# Reshaping a minibinder against a Christiangramia DUF4168 protein

The target was a DUF4168 domain-containing protein from Christiangramia: MKNVVSSLLLILAMGIMPGNAQNTQMPQQQKVEVNDAELAKFAEAFQKMRLANQEAQQKMMQIIQEKGMELQRFNEVHQAQQNPDSDVKMTADEKEKYKEIVAEFQALQPSFQKRMEDIISESGLTVDRYQELAMALRSDQELQQRLKDILQK

The starting design was an 89-residue minibinder: QSLAELARKLGEGGGPLFVKVKDGNNTFYIFFPPFDDDDDDDDDIIIEIIFLDVMFLLLRYARKGNLSPDFLEYIKEILEEILEELEEQ

Folding the sequences together gives this model.
Amino acid sequence: MKNVVSSLLLILAMGIMPGNAQNTQMPQQQKVEVNDAELAKFAEAFQKMRLANQEAQQKMMQIIQEKGMELQRFNEVHQAQQNPDSDVKMTADEKEKYKEIVAEFQALQPSFQKRMEDIISESGLTVDRYQELAMALRSDQELQQRLKDILQK
Amino acid sequence: QSLAELARKLGEGGGPLFVKVKDGNNTFYIFFPPFDDDDDDDDDIIIEIIFLDVMFLLLRYARKGNLSPDFLEYIKEILEEILEELEEQ
Repeated sequence: MKNVVSSLLLILAMGIMPGNAQNTQMPQQQKVEVNDAELAKFAEAFQKMRLANQEAQQKMMQIIQEKGMELQRFNEVHQAQQNPDSDVKMTADEKEKYKEIVAEFQALQPSFQKRMEDIISESGLTVDRYQELAMALRSDQELQQRLKDILQK
Repeated sequence: QSLAELARKLGEGGGPLFVKVKDGNNTFYIFFPPFDDDDDDDDDIIIEIIFLDVMFLLLRYARKGNLSPDFLEYIKEILEEILEELEEQ
């Protein structure tokens, strides 16, 4: 019924020893080879995704206001919902409005995700390649500077 | 730090765009803070690129409603790096 138990014991024994499986599972310091033309495609995709994010933020603010909650109050309630120890008191009306607002935000996510995927593809990159470049920027200072030079043009 | 605590800190003064994330028995929403174009610091643009990519990753995986602990730990590590860089400035 469960062959997972035998596999789990083997993985734990191998995971304690230094091994190639750990080195190939999540390469954290791998450098990326990218020419200027491909990096320019990345910069174009990023700037369009940045604009799409700003548009989504405006639509979300409109939803909050249309449901009848002030933006500052929504932020207070939202931050309290992220803290289980919060004692922020909400009226029954506010609880209902907050739930409706969040449902509207969730309804936006599929189209926003598709929009971002389309932006990446139209710029000439795969999603995987875009993400690889974005992650390389975390630790590659030379790549960061090359990208900054492109964005300043 | 937990993902909920990181999301709270990154969302202080932030914008309303967020993603619902399940982390085991917990559910929380991540704010996407507005990045101000008036900042002249190019280092802010790199932080914005990384944060936007994290948001995109979360959007792709949140639609499935089930995020692996390894993926969430990876996201948490990146968000901690972003928060440290923002607090350094």

The site was almost entirely helical. The binder's second helix lay along a hydrophobic surface that included target Phe42, Phe46, Met116 and Leu137, while its strands and loops reached target Met60, His78 and Phe105. All structures and effects on binding described here were computed by a predictive model, and none was measured. Each design was made from the best so far, called the parent.

## L6V and D36N

Neither binder Leu6, in the first helix, nor Asp36, in a loop, made lasting contact with the target. The changes were predicted to leave binding about the same. The replacements also stayed clear of the target, though the pose shifted, and the parent was kept.

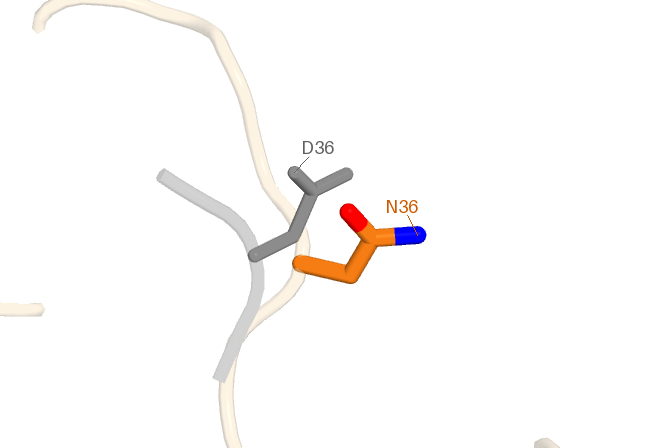
D36N, with no target residue near enough to draw; close-ups show old side chains in gray, new ones in orange and target residues in blue. Throughout, dashed lines are the polar contacts of just the one model drawn; only those that persist from model to model count as bonds in the text.

## I45E and I50Q

In the binder's second helix, Ile45 rested against target Phe46 and Lys148, and Ile50 against target Arg138. The pair was expected to reduce affinity sharply, and the binder could no longer be placed reliably. Polar groups are costly to bury, so this face probably needed hydrophobic side chains at one or both positions.

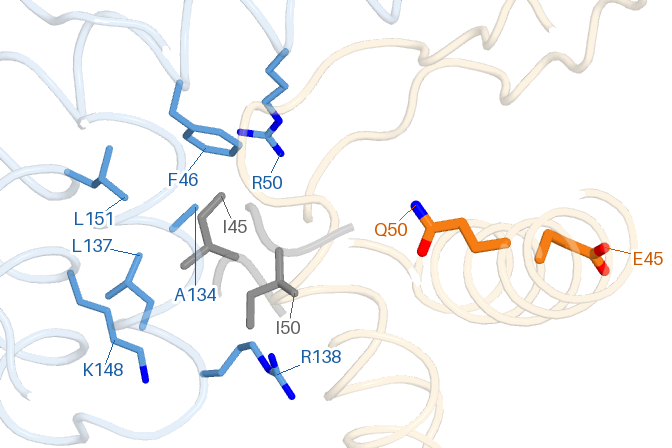
I45E and I50Q laid onto the parent's pose, with target Phe46, Arg138 and Lys148.

## E12T and K20S

Binder Glu12, in a loop, grazed target Gln79, and Lys20, in the first strand, brushed target Gln106 and Gln109. Predicted affinity was essentially unchanged, so the parent stayed. Thr12 made no lasting contact and Ser20 only skimmed target His78 and Val102, suggesting that both positions were peripheral.

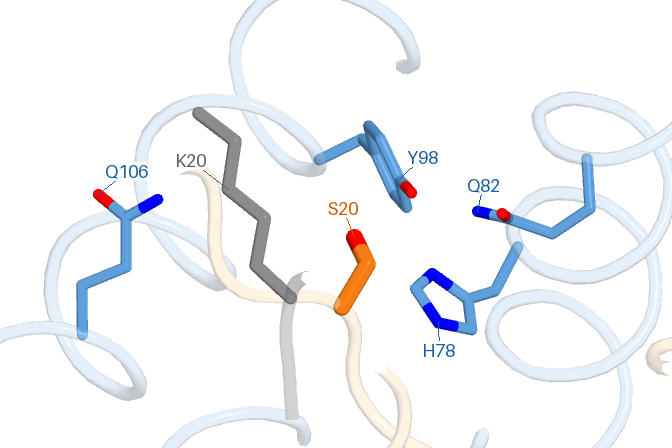
K20S with target His78, Gln82, Tyr98 and Gln106.

## L17N, K20E, D53M and F56L

Binder loop residue Leu17 touched target Met60 and Phe112, while Lys20 lay at the rim. In the second helix, Asp53 met target Ala134, and Phe56 spanned a patch including target Met116, Ile120 and Val127. The design was expected to bind much like the parent and was not kept.

Asn17 moved to target Gln57, and Leu56 retained only target Met116. However, Glu20 hydrogen-bonded to target Gln106 and Met53 added target Met135, so gains may have offset losses in the shifted pose.

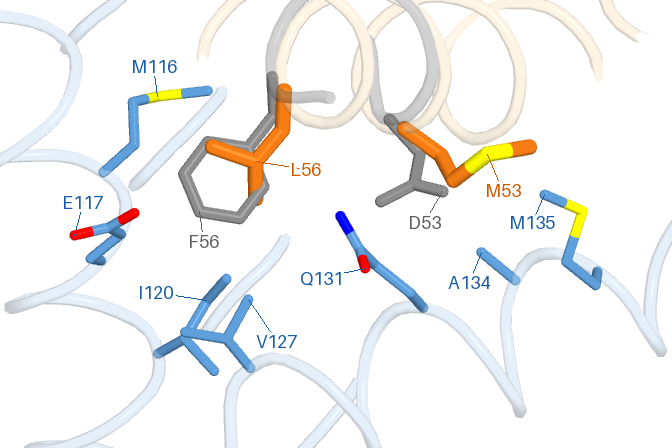
F56L and D53M with target Met116, Ile120, Ala134 and Met135.

## I49F and I78T

Binder Ile49 nestled among target Phe42, Phe46, Leu137 and Leu147, and Ile78, in the third helix, leaned on target Arg138. These changes were predicted to diminish binding greatly.

Phe49 traded target Leu147 for Ala134, and neighbouring binder residues lost contacts as the pose moved. Thr78 still reached target Arg138, now with a hydrogen bond. The ring may have been too bulky, although its effect was not isolated.

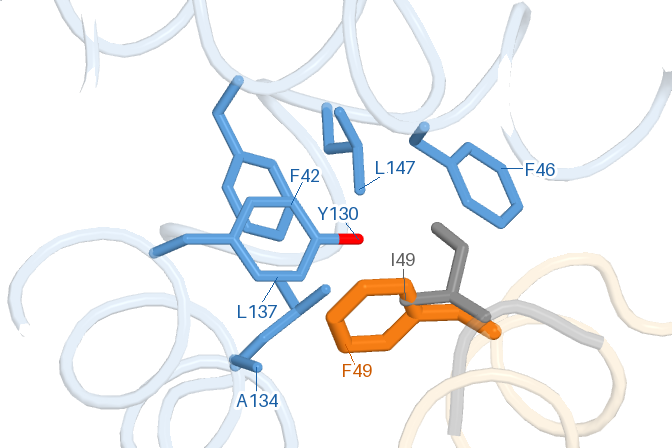
I49F among target Phe42, Phe46, Leu137 and Leu147.

## F32W and D42N

Both changes fell in a binder loop, where Phe32 made a backbone hydrogen bond to target Gln57, and Asp42 contacted target Lys148 and Gln152. No appreciable change in affinity was expected, and the parent remained. Trp32 lay against target Asn53 and Gln57, while Asn42 kept only target Lys148, perhaps an even exchange of hydrogen bonding for packing.

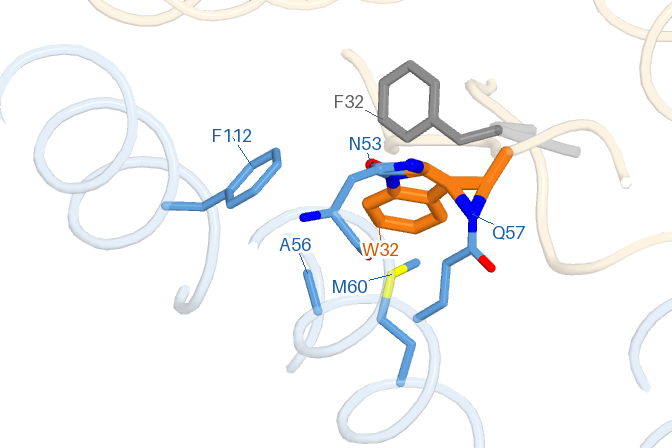
F32W with target Asn53, Gln57, Met60 and Phe112.

## F18M, F31H, I46Y and R60N

On the binder's strands, Phe18 touched target Met60, His78 and Phe105, and Phe31 shared that histidine. On the second helix, Ile46 met target Gln144 and Lys148, and Arg60 met target Gln113. The combination was expected to reduce affinity substantially.

Every replacement formed a hydrogen bond, but Met18 lost target Met60 and Tyr46 lost target Lys148, whose salt bridge with binder Asp43 also broke. The new polar contacts apparently could not compensate.

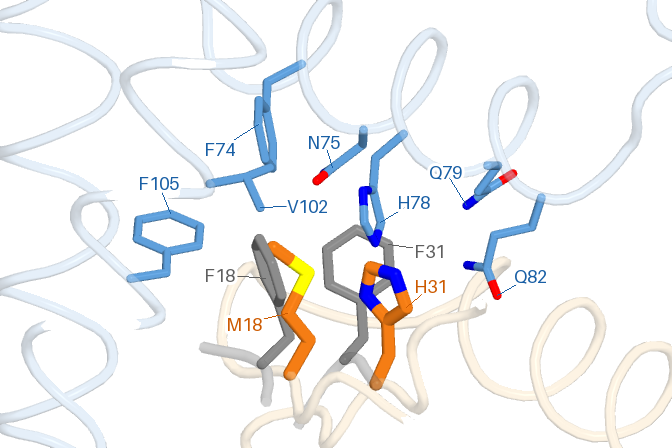
F18M and F31H with target His78, Val102 and Phe105.

## L17V, I49L, L52Y and F56I

Binder Leu52 lay against target Phe46, Met49, Asn53 and Met116, while binder Leu17, Ile49 and Phe56 covered the hydrophobic patches already described. The changes were predicted to diminish binding severely.

Val17 lost contact, Leu49 let go of target Leu147, and neither Tyr52 nor Ile56 reached target Met116. Since the replacements were still largely hydrophobic, shape probably mattered as well.

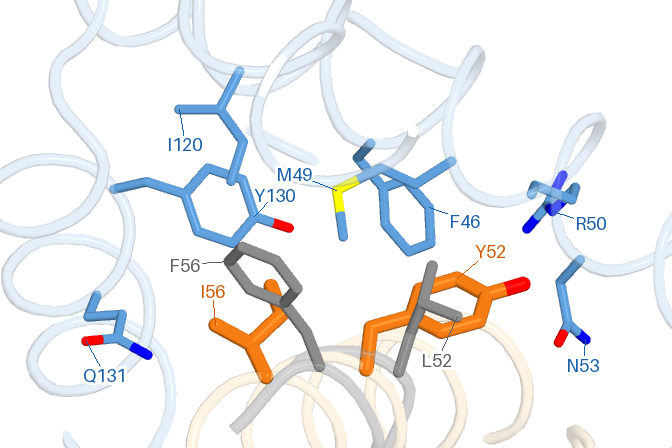
F56I and L52Y with target Phe46, Met49, Tyr130 and Gln131.

## D53S and E85K

Binder Asp53 sat against target Ala134, whereas Glu85, in the third helix, had no lasting partner. This design was predicted to boost binding and became the parent.

The pose shifted, Ser53 hydrogen-bonded to target Gln131, and binder Leu59 gained target Gln113. A small, neutral side chain may have fitted better than aspartate or methionine. Lys85 made no steady contact, but a longer-range effect of its charge could not be excluded.

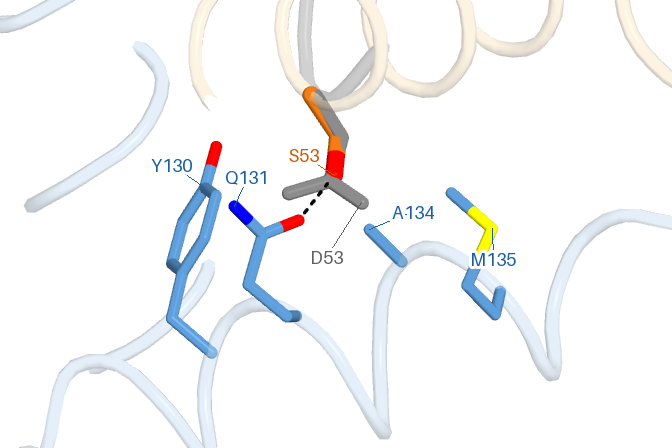
D53S with target Tyr130, Gln131, Ala134 and Met135.

## P16M and R63E

Binder loop residue Pro16 grazed target Met60, and Arg63, in the second helix, rested on target Pro110. Predicted binding held level, and the parent was retained. Met16 only brushed target Gln57 and Met60, as Glu63 did target Gln113, suggesting that neither position contributed much at this stage.

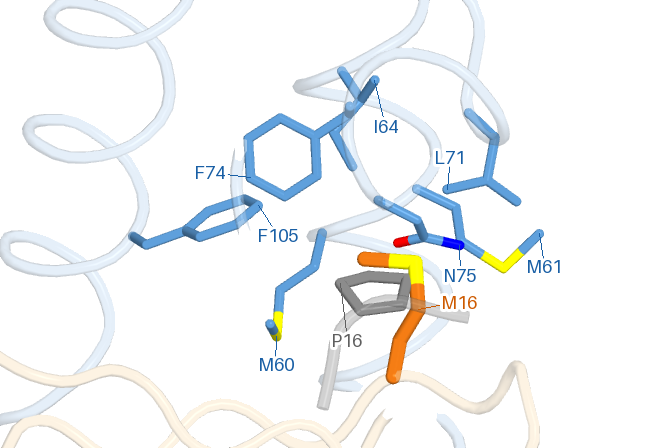
P16M with target Met60, Ile64, Phe74 and Phe105.

## Y29R, E48K, L57I and Y74I

In this parent, binder Tyr29, on the second strand, only skimmed target Gln82. Binder Glu48 formed a salt bridge with target Arg50, Leu57 touched target Gln131, and third-helix Tyr74 grazed target Met135 and Arg138. The set was expected to enhance affinity, and all four changes were carried forward.

Arg29 hydrogen-bonded to target Tyr98, and in the shifted pose binder Arg8, Pro16 and Leu17 gained contacts. Ile57 kept its partner, Lys48 lost the salt bridge, and Ile74 had no steady contact. Closer engagement around the strands may explain the gain, though no single change could be credited.

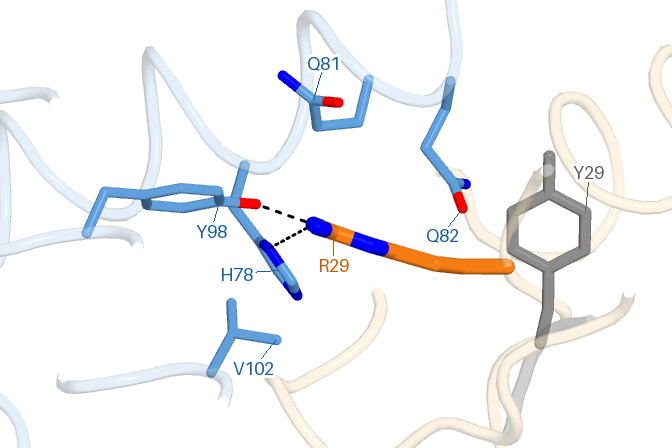
Y29R with target His78, Gln82 and Tyr98.

## R8F, P16W, F18W and D36A

Binder Arg8, in the first helix, hydrogen-bonded to the backbone of target Gln82. Binder Pro16 touched target Met60 and Phe105, Phe18 lay against target His78, Val102 and Phe105, and Asp36 brushed target Gln54. The design was expected to reduce affinity markedly.

Phe8 settled near target His78, neither tryptophan reached target Phe105, and binder Arg29 lost its bond to target Tyr98. The larger rings probably displaced this side of the binder.

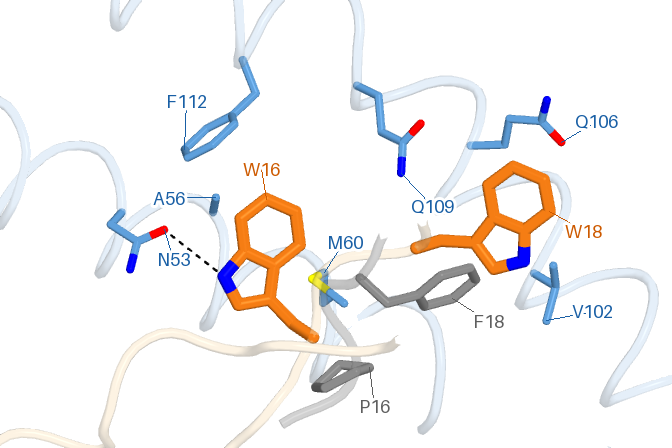
P16W and F18W with target Met60, Val102, Gln106 and Gln109.

## P16M, L17E, F18L and K48F

Binder Pro16, Leu17 and Phe18 together covered target Met60, Phe105 and Phe112, while Lys48 just reached target Phe46. The changes were predicted to diminish binding steeply.

Phe48 gained packing against target Phe46 and Arg50, but the pose moved and binder positions 16 to 18 almost wholly disengaged. Met16 and Asn17 had each been tolerated in earlier combinations, so the charge at 17 or the lost ring at 18 seemed the likelier cause.

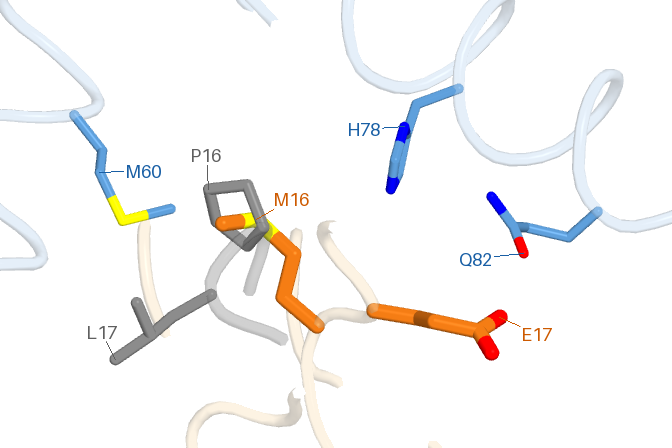
P16M and L17E, with the parent laid onto the new pose, beside target Met60, His78 and Gln82.

## P34K and I74V

Neither binder Pro34, in a loop, nor Ile74 touched the target consistently. The pair was expected to enhance affinity and gave the new parent. Lys34 merely grazed target Gln57 and Val74 found no steady partner, so the contacts did not explain the gain.

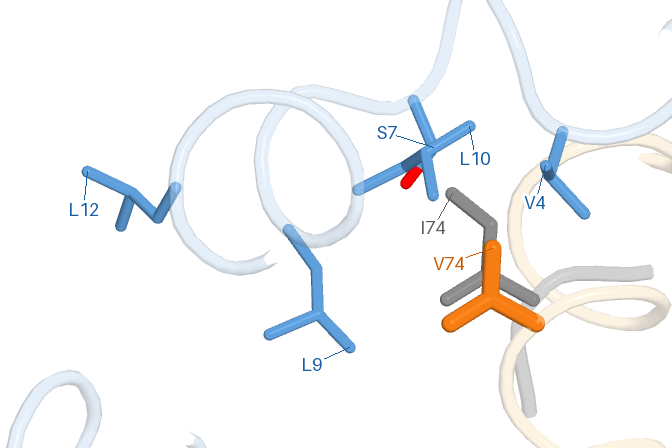
I74V with target Val4, Ser7, Leu9, Leu10 and Leu12.

## R29Y and R63E

By now binder Arg29 hydrogen-bonded to target His78 and Tyr98, while Arg63 lay along target Gln109 and Pro110 and hydrogen-bonded to target Gln113. Replacing both was predicted to diminish binding.

Tyr29 and Glu63 stayed in contact but lost those hydrogen bonds. The earlier tolerance of R63E pointed toward position 29, although Arg63 had been less engaged then, so either loss could have mattered.

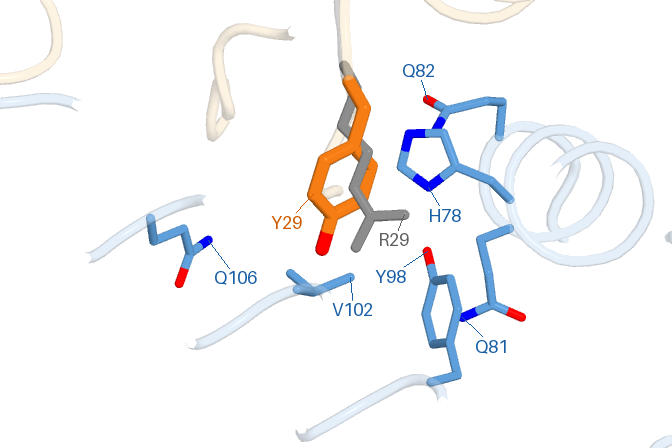
R29Y with target His78, Gln82, Tyr98 and Val102.

## The final design

The best design came from the P34K and I74V step and was predicted to bind far better than the start. It carried Y29R, P34K, E48K, D53S, L57I, Y74V and E85K: QSLAELARKLGEGGGPLFVKVKDGNNTFRIFFPKFDDDDDDDDDIIIKIIFLSVMFILLRYARKGNLSPDFLEVIKEILEEILEKLEEQ

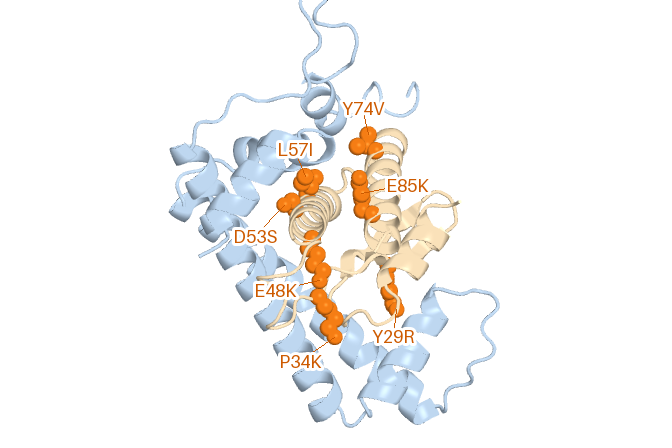
The final complex, with the target pale blue, the binder pale orange and side chains that differ from the start as orange spheres.

## What this target wants from a binder

The predictions favored a closely fitted hydrophobic face on the binder's second helix. Ile45, Ile46, Ile49, Ile50 and Leu52 covered the surface around target Phe46, Leu137 and Leu147, and binder Phe56 lay over target Met116 and Ile120, though leucine was tolerated there in one combination. A second anchor used binder Pro16, Leu17 and Phe18 against target Met60, His78, Phe105 and Phe112. Every design that replaced Ile49 or Phe18 was predicted to bind far worse, always with other changes present.

Around these anchors, the favored designs had a small hydrogen-bonding serine at binder position 53, near target Tyr130 and Gln131, and a long arginine at 29 reaching target His78 and Tyr98. The predictions argued against polar replacements for the helix's isoleucines, larger rings at snug positions, and giving up hydrophobic packing to gain hydrogen bonds.